The site on this target, a phage gp6-like head-tail connector protein from Lactobacillaceae, posed a problem of mixed chemistry. Its largely helical surface placed aliphatic and aromatic side chains beside acidic ones, so a binder had to cover greasy patches without stranding charges away from water.

Target sequence: MEHDALFEEFKTHIEWEDSMDDSMLDRYLEMARQYVRNATGNETDQLVLMVAAILNDYRVPEKEMATALDSLTPFFIQEVYSNDTVNQSSEA

Starting binder, a nanobody: QVQLVESGGGLVQAGGSLRLSCTASGYTEGILAMAWYRQAPGKERELVAAILGKRYTRYADSVKGRFTISRDNTKNTVSLQMDSLKPEDTAVYYCNAAGIDDETGLAADFWGQGTQVTVSS

This is the structural model for those sequences.
């Protein structure tokens, strides 16, 4: 699978090195994209990277990702209210 | 289950400092975030500071530049250094942890019993 610029930024963000296990990076990033999009209506890169890094730092297994993200939601909602990038189409 | 114990509250003069500490015990492997909330009399409980994962900190606007959330000795112990305290910081401060409850397998959050911080003018 081809990796885009955000995937490379994710690796930089977590200080990835060739010796590290990369088997879950695509899945953490994909889940983070879905979570941020569902919660905010956008895929703000900084939010996606933050969520993906949290999943990676704790090596959250596939079956627990949704539950882990549910536990973070109260804190994530506060980020949405303090960051106006979500409201770029606020004419509605 | 997770138990949270706060310490470090007390009475301090305006302009002074306090350091709160919170230690989590029990099933701490499921904890992904820790935070401090506060509740003043007659007001809603509000987030003061949070640390998400290992590196992401959040602060309420009212405390930015004055309070610092940090990890003490392990990722399951969180501290709040409170500097330049004001009477409006007077509240009960609660430690909070968010994660997976090992008994249900579901998302849960856990709360300490709170510690009183009183800032005199």
């Amino acid at each position: 699978m081809e990796h885009d610029a955000l995937f490379e930024e994710f690796k930089t963000h977590i200080e990835w090195e060739d010796s590290m296990d990369d088997s879950m990076l695509d899945r953490y990033l994909e889940m983070a994209r879905q979570y941020v999009r569902n919660a905010t209506g956008n895929e703000t890169d900084q939010l996606v990277l933050m969520v993906a890094a949290i999943l990676n730092d704790y090596r959250v297994p596939e079956k627990e990702m949704a539950t882990a993200l549910d536990s973070l939601t109260p804190f994530f909602i506060q980020e949405v209210y303090s960051n106006d990038t979500v409201n770029q189409s606020s004419e509605a | 289950q997770v138990q949270l114990v706060e310490s470090g509250g007390g009475l301090v003069q305006a302009g002074g400092s306090l350091r709160l500490s919170c230690t989590a015990s029990g099933y701490t492997e499921g904890i992904l975030a820790m935070a401090w909330y506060r509740q003043a009399p007659g007001k809603e409980r509000e987030l003061v500071a949070a640390i998400l994962g290992k590196r992401y900190t959040r602060y309420a606007d009212s405390v930015k530049g004055r309070f610092t959330i940090s990890r003490d000795n392990t990722k399951n112990t969180v501290s709040l250094q409170m500097d330049s305290l004001k009477p409006e910081d007077t509240a009960v401060y609660y430690c909070n942890a968010a994660g997976i409850d090992d008994e249900t397998g579901l998302a849960a959050d856990f709360w300490g019993q709170g510690t009183q911080v009183t800032v005199s003018s």

All structures and outcomes here were computational, with predicted interfaces rather than assays deciding each verdict. Each candidate was built from and compared with the reference, the best design so far. Numbering runs sequentially along each chain, without an antibody scheme, and residues belong to the binder unless marked as the target's.

At the start, the binder's CDR1 loop met target Tyr58, Ala68 and Phe75. CDR2 spanned target His13, Asp57, Phe75 and Glu79, with Arg55 and Arg58 pairing with the acids, while CDR3 lay along target Thr67 to Ser71.

## Candidate 1: position 56

Summary for p.Tyr56Phe: a neutral change in predicted binding. In CDR2, Tyr56 had hydrogen-bonded to target His13 and rested against it and target Met50, Ala53 and Ile54. Phenylalanine lost the histidine but kept the nonpolar neighbors, suggesting that the ring mattered more than its hydroxyl. The reference kept tyrosine.

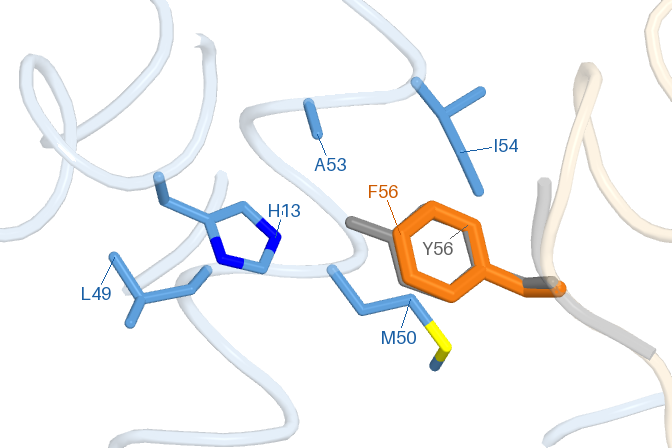
The p.Tyr56Phe change near target His13, Met50, Ala53 and Ile54, with the old side chain gray, the new one orange and target residues blue. Throughout, dashed lines are the polar contacts of just the one model drawn; the text counts only contacts that most of the models share.

## Candidate 2: position 99

Our model suggested that p.Gly99Asn hindered recognition of the target, and it was dropped. Both residues only grazed target Ser71 from CDR3. Elsewhere, Leu32, Leu52 and Ala98 actually gained contacts, with target Ile54, Leu72 and Phe75 respectively, so contacts did not explain the loss. The loop may have needed glycine's flexibility.

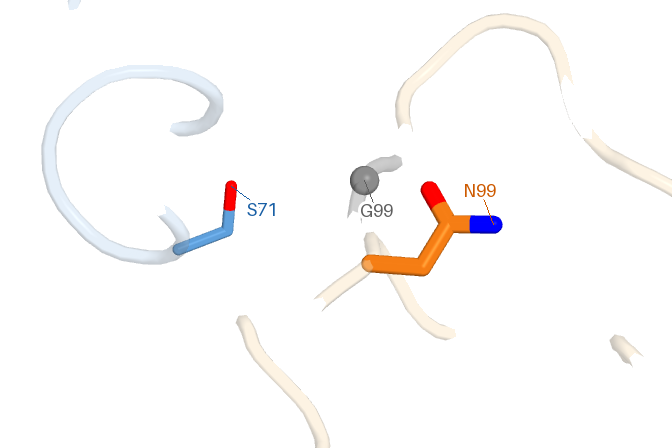
The p.Gly99Asn change beside target Ser71.

## Candidate 3: position 54

The p.Lys54Tyr mutant was expected to bind far less avidly than the reference. Lys54 in CDR2 had lain against target Asp57, whereas the variant yielded no reliable complex. A rigid, neutral ring probably suited this acidic spot less than a flexible, positive chain. Lysine stayed.

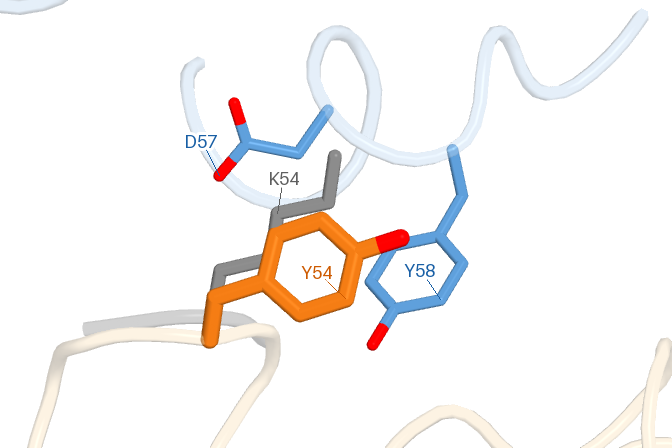
The p.Lys54Tyr variant laid onto the earlier pose, near target Asp57 and Tyr58.

## Candidate 4: position 32

Following p.Leu32Asn, the binder was predicted to bind more weakly. Leu32 in CDR1 had nestled against target Tyr58 and Ala68, but asparagine touched target Leu72 instead. New contacts from Lys54 to target Asp57 and framework Arg71 to target Tyr58 did not compensate. A polar amide seemed a poor match for these nonpolar surroundings, and leucine was retained.

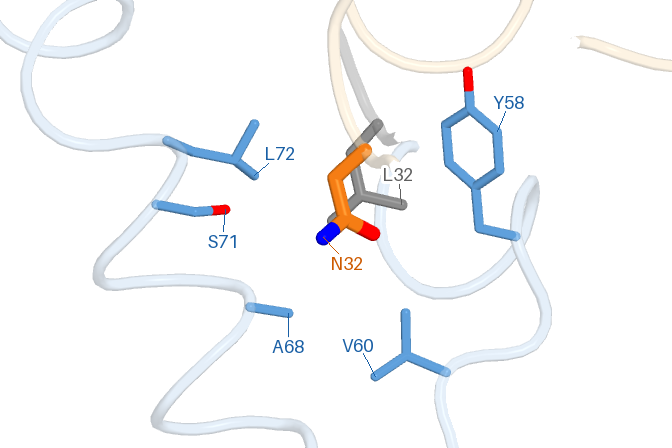
The p.Leu32Asn change among target Tyr58, Ala68 and Leu72.

## Candidate 5: position 50

The change p.Ala50Tyr was likely an improvement in predicted binding. Ala50 in CDR2 had reached only target Phe75. Tyrosine kept that contact, extended to target Gln78 and hydrogen-bonded to target Glu79. A ring with a polar tip plausibly suited this boundary between aromatic and acidic surface. This became the reference.

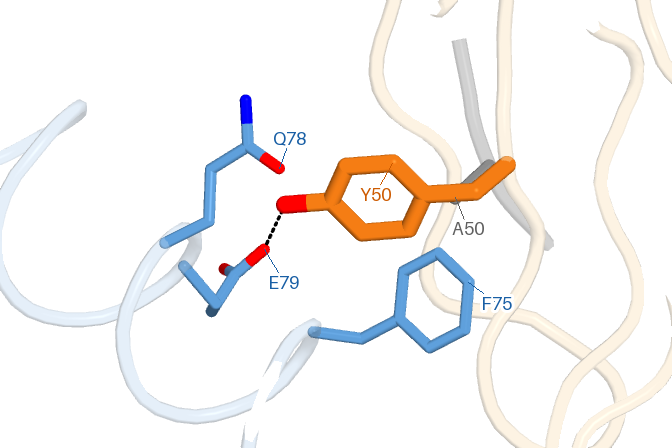
The p.Ala50Tyr change beside target Phe75, Gln78 and Glu79.

## Candidate 6: position 105

Summary for p.Gly105His: neutral in the model. Like glycine, histidine merely brushed target Thr67 from CDR3, and a new contact between Leu52 and target Ile54 brought no evident benefit. The position apparently had room to spare, and the reference stood.

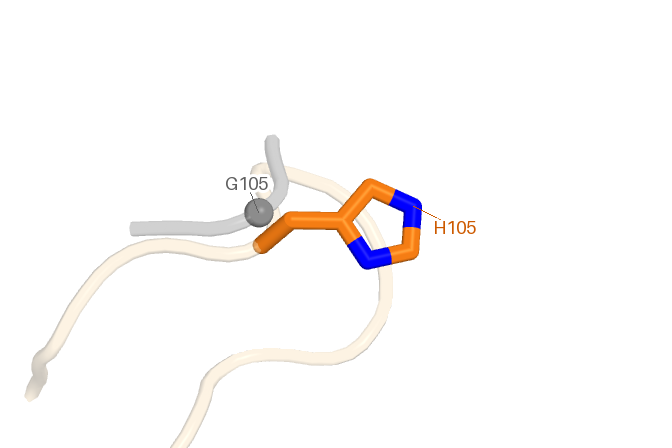
The p.Gly105His change, with no target residue close enough to draw.

## Candidate 7: positions 29, 30 and 106

Our model suggested that p.Glu29Asp, p.Gly30Arg and p.Leu106Ser together did not affect recognition. In CDR1, Gly30 had skimmed target Ala68 and Ser71, while arginine formed a salt bridge with target Glu64. Positions 29 and 106 stayed marginal, near target Tyr58 and Thr67 respectively. Exposed ion pairs often gain little over hydration, though the other changes could have masked a benefit. None was kept.

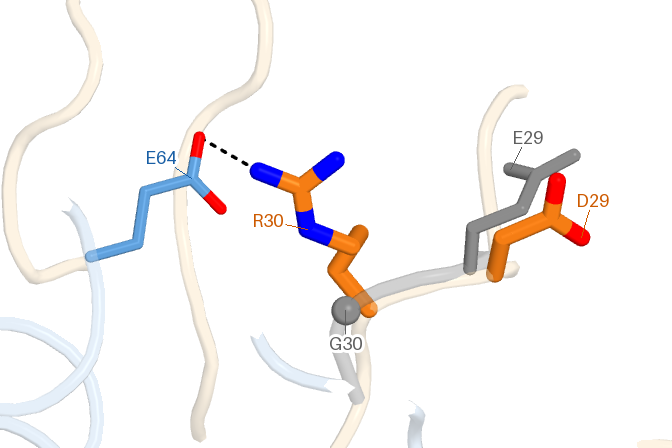
The p.Gly30Arg and p.Glu29Asp changes near target Glu64, with the old binder laid onto the new pose.

## Candidate 8: positions 50, 106 and 107

The mutant carrying p.Tyr50Trp, p.Leu106Phe and p.Ala107Leu was expected to bind far less avidly, and was discarded. No trustworthy pose emerged. Tryptophan removed the hydroxyl suited to target Glu79, while leucine enlarged a CDR3 alanine already against target Asp70 and Ser71. Crowding was plausible, but no single change could be blamed.

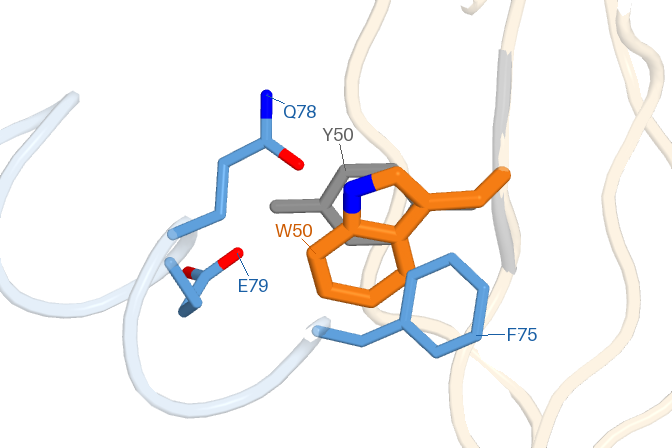
The p.Tyr50Trp change near target Phe75, Gln78 and Glu79, with the variant laid onto the earlier pose.

## Candidate 9: positions 29, 53 and 98

Following p.Glu29Ile, p.Gly53Ala and p.Ala98Ser, predicted binding was much weaker, with no dependable placement on the target. Glu29 had been peripheral, but the Gly53 backbone in CDR2 had hydrogen-bonded to target Tyr58, and Ala98 in CDR3 had touched target Ser71 and Phe75. An added methyl or hydroxyl might have disturbed either close approach. The reference was unchanged.

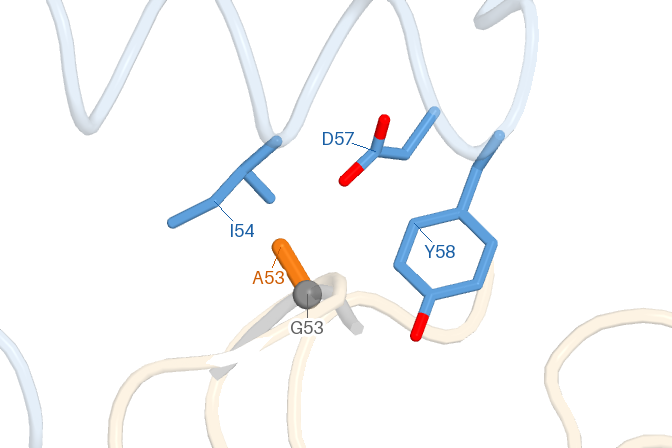
The p.Gly53Ala change near target Ile54, Asp57 and Tyr58, with the variant laid onto the earlier pose.

## Candidate 10: position 32

The change p.Leu32Tyr was likely an improvement, according to the model. In the reference, leucine touched target Ile54, Tyr58, Ala68 and Leu72. Tyrosine exchanged target Ile54 for Val60 and kept the rest. Its broad ring probably filled this hydrophobic patch better, consistent with the poorer showing of asparagine. It joined Tyr50 in the new reference.

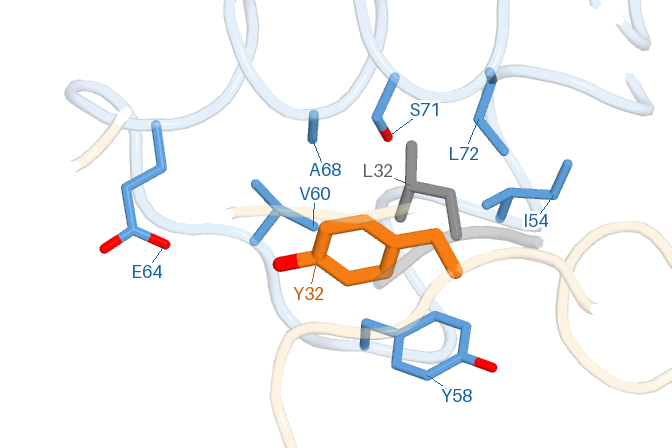
The p.Leu32Tyr change among target Ile54, Tyr58, Val60, Ala68 and Leu72.

## Candidate 11: positions 32, 54 and 58

Summary for p.Tyr32Pro, p.Lys54Ser and p.Arg58Leu: a large predicted setback, with no credible complex. The set removed the ring from the hydrophobic patch, shortened a chain now resting on target Tyr58, and took a positive charge away from target Glu79. Any of these could have been responsible, and all were rejected.

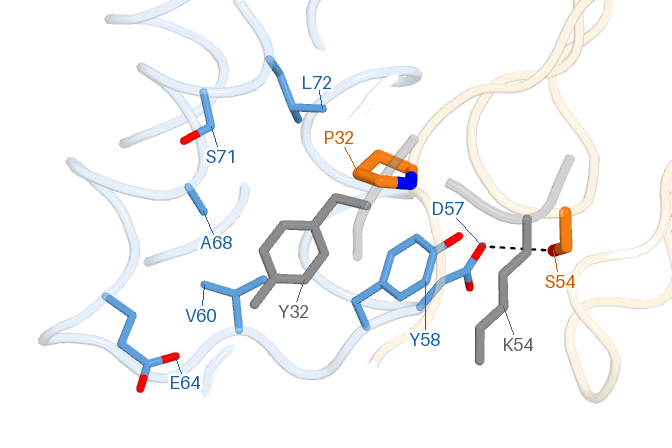
The p.Tyr32Pro and p.Lys54Ser changes near target Asp57, Tyr58, Val60, Ala68 and Leu72.

## Candidate 12: position 102

Our model suggested that p.Asp102Glu did not affect recognition. Neither acid made lasting contact with the target from this CDR3 position, so the extra methylene presumably just extended into solvent. Aspartate remained.

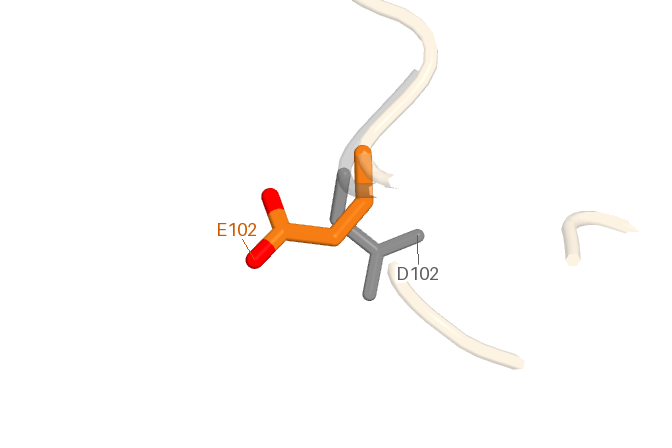
The p.Asp102Glu change, with no target residue near enough to show.

## Candidate 13: positions 30, 54 and 105

The mutant combining p.Gly30Arg, p.Lys54Arg and p.Gly105Glu was expected to bind more avidly, and became the reference. Where Gly30 had lacked steady contact, arginine lay against target Glu64 and formed a salt bridge. Arg54 kept lysine's contact with target Tyr58, added target Asp57 and hydrogen-bonded to that aspartate's backbone. The Ile31 backbone also bonded to target Tyr58. Glu105, however, brought a like charge near target Glu64. The arginines plausibly suited this acidic edge, but neither was tested alone, and Arg30 had appeared in a neutral set before.

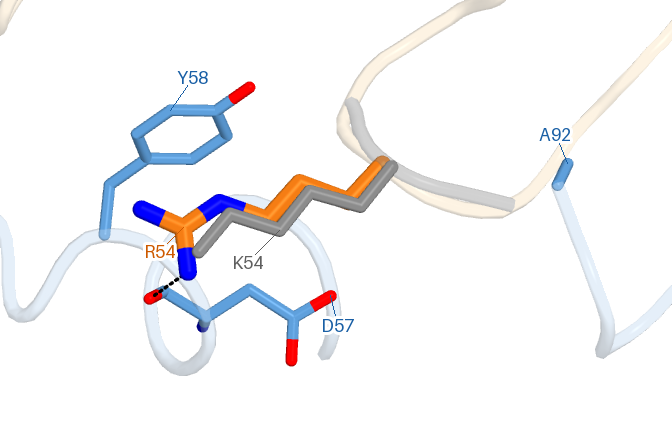
The p.Lys54Arg change beside target Asp57 and Tyr58.

## Candidate 14: positions 30, 33 and 52

Following p.Arg30Phe, p.Ala33Pro and p.Leu52Ile, the binder was predicted to bind far more weakly and could not be placed reliably. Phenylalanine could not pair with target Glu64, proline constrained CDR1 beside target Phe75, and isoleucine reshaped a CDR2 side chain that had met target Met50, Phe75 and Glu79. Their effects could not be separated, and none was adopted.

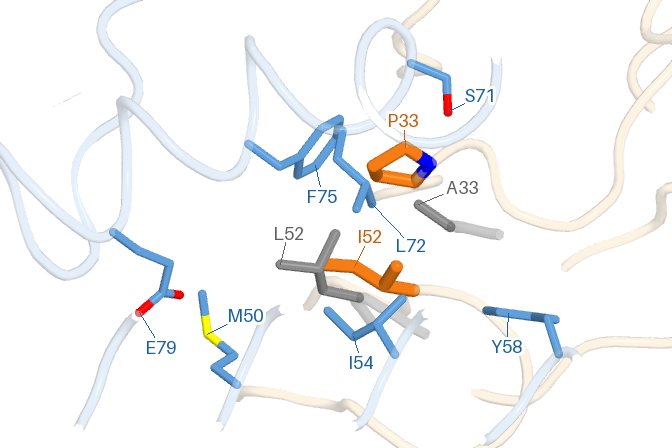
The p.Leu52Ile and p.Ala33Pro changes near target Met50, Phe75 and Glu79.

## Candidate 15: positions 30, 51 and 96

Together, p.Arg30Ile, p.Ile51Val and p.Asn96Gln were likely a setback for predicted binding. Ile30 touched target Tyr58 instead of pairing with target Glu64. Position 51 stayed out of the interface, Gln96 leaned on target Phe75 where asparagine had only grazed it, and Glu105 no longer approached target Glu64. The lost salt bridge was a reasonable but unproven suspect. The reference held.

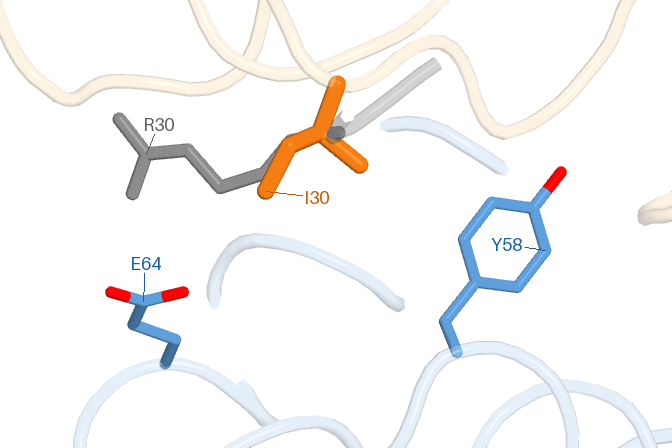
The p.Arg30Ile change near target Tyr58 and Glu64.

## Candidate 16: position 50

Summary for p.Tyr50Arg: a large setback in the model. Arginine might have paired with target Glu79, yet it touched only target Phe75, losing tyrosine's hold on target Gln78 and Glu79. The binder shifted. Arg30 left target Glu64 for the backbone of target Tyr58 and Arg59, close to the latter's positive charge, and Ile31 lost its hydrogen bond. Opposite charge apparently could not replace the ring's fit, so tyrosine stayed.

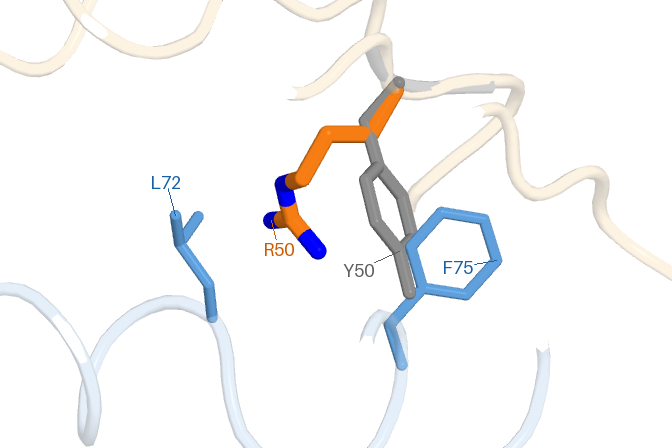
The p.Tyr50Arg change near target Leu72 and Phe75, with the old binder laid onto the new pose.

## Candidate 17: position 105

Our model suggested that p.Glu105Asp left recognition about the same. The shorter acid no longer sat close to target Glu64 and only skimmed target Thr67. Relieving that like-charge encounter gained nothing evident, implying that it had cost little. The reference kept glutamate.

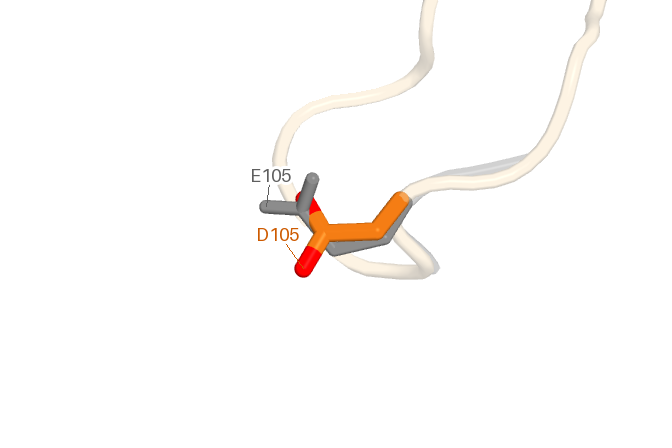
The p.Glu105Asp change, with no target residue within drawing range.

## Candidate 18: position 32

The p.Tyr32Asp mutant was expected to bind far less avidly and gave no convincing pose. Tyrosine had covered target Tyr58, Val60, Ala68 and Leu72. A short carboxylate would have lost that coverage and been costly to dehydrate, which could explain why it fared so badly. Tyrosine was retained.

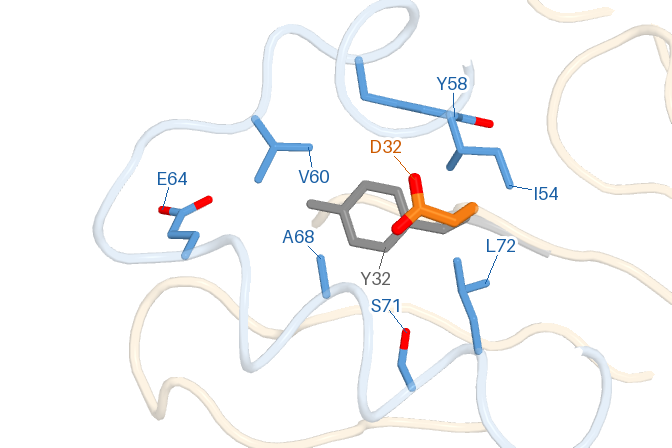
The p.Tyr32Asp variant laid onto the earlier pose, among target Tyr58, Val60, Ala68 and Leu72.

## Candidate 19: position 99

Following p.Gly99Thr, predicted binding was much weaker, and glycine was kept. Threonine lost even the faint contact with target Ser71, and the binder moved. Tyr32 gained target Ile54 and a hydrogen bond to target Ser71 but lost target Val60, while Ala33 left target Phe75 and Arg30 no longer lay flush against target Glu64. As with asparagine, a side chain here may have distorted CDR3.

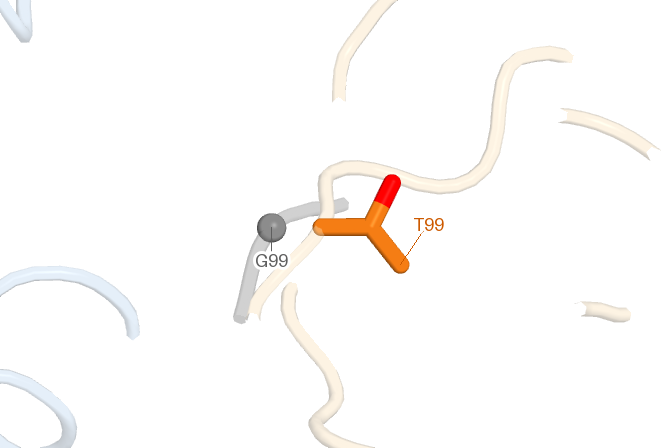
The p.Gly99Thr change with the old binder laid onto the new pose and no target residue close enough to draw.

## What the target asked of a binder

The best design was candidate 13, carrying p.Gly30Arg, p.Leu32Tyr, p.Ala50Tyr, p.Lys54Arg and p.Gly105Glu. It had a confidently modelled interface and was predicted to bind far better than the start.

Final sequence: QVQLVESGGGLVQAGGSLRLSCTASGYTERIYAMAWYRQAPGKERELVAYILGRRYTRYADSVKGRFTISRDNTKNTVSLQMDSLKPEDTAVYYCNAAGIDDETELAADFWGQGTQVTVSS

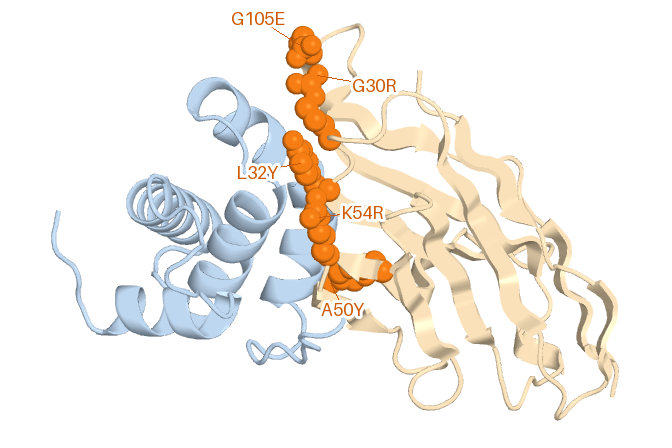
The whole final complex, with the target pale blue, the binder pale orange and side chains that differ from the start as orange spheres.

The predictions most clearly favored tyrosine at binder position 32, covering target Tyr58, Val60, Ala68 and Leu72, and at 50, spanning target Phe75 to Glu79. Position 56 accepted either tyrosine or phenylalanine against target Met50, Ala53 and Ile54. Ala33, Ala35 and Leu52 completed the nonpolar cover of target Phe75.

Around this core, the favored design placed arginines at 30, 54, 55 and 58, facing target Glu64, Asp57 and Glu79, although their individual contributions were not isolated. Positions 102 and 105 tolerated the changes tried.

The predictions argued against small polar or acidic residues at 32, arginine at 50, tyrosine at 54, and replacing Gly99. More tentatively, since the evidence came from combined changes, they discouraged prolines in CDR1 and added bulk at Gly53 or Ala107.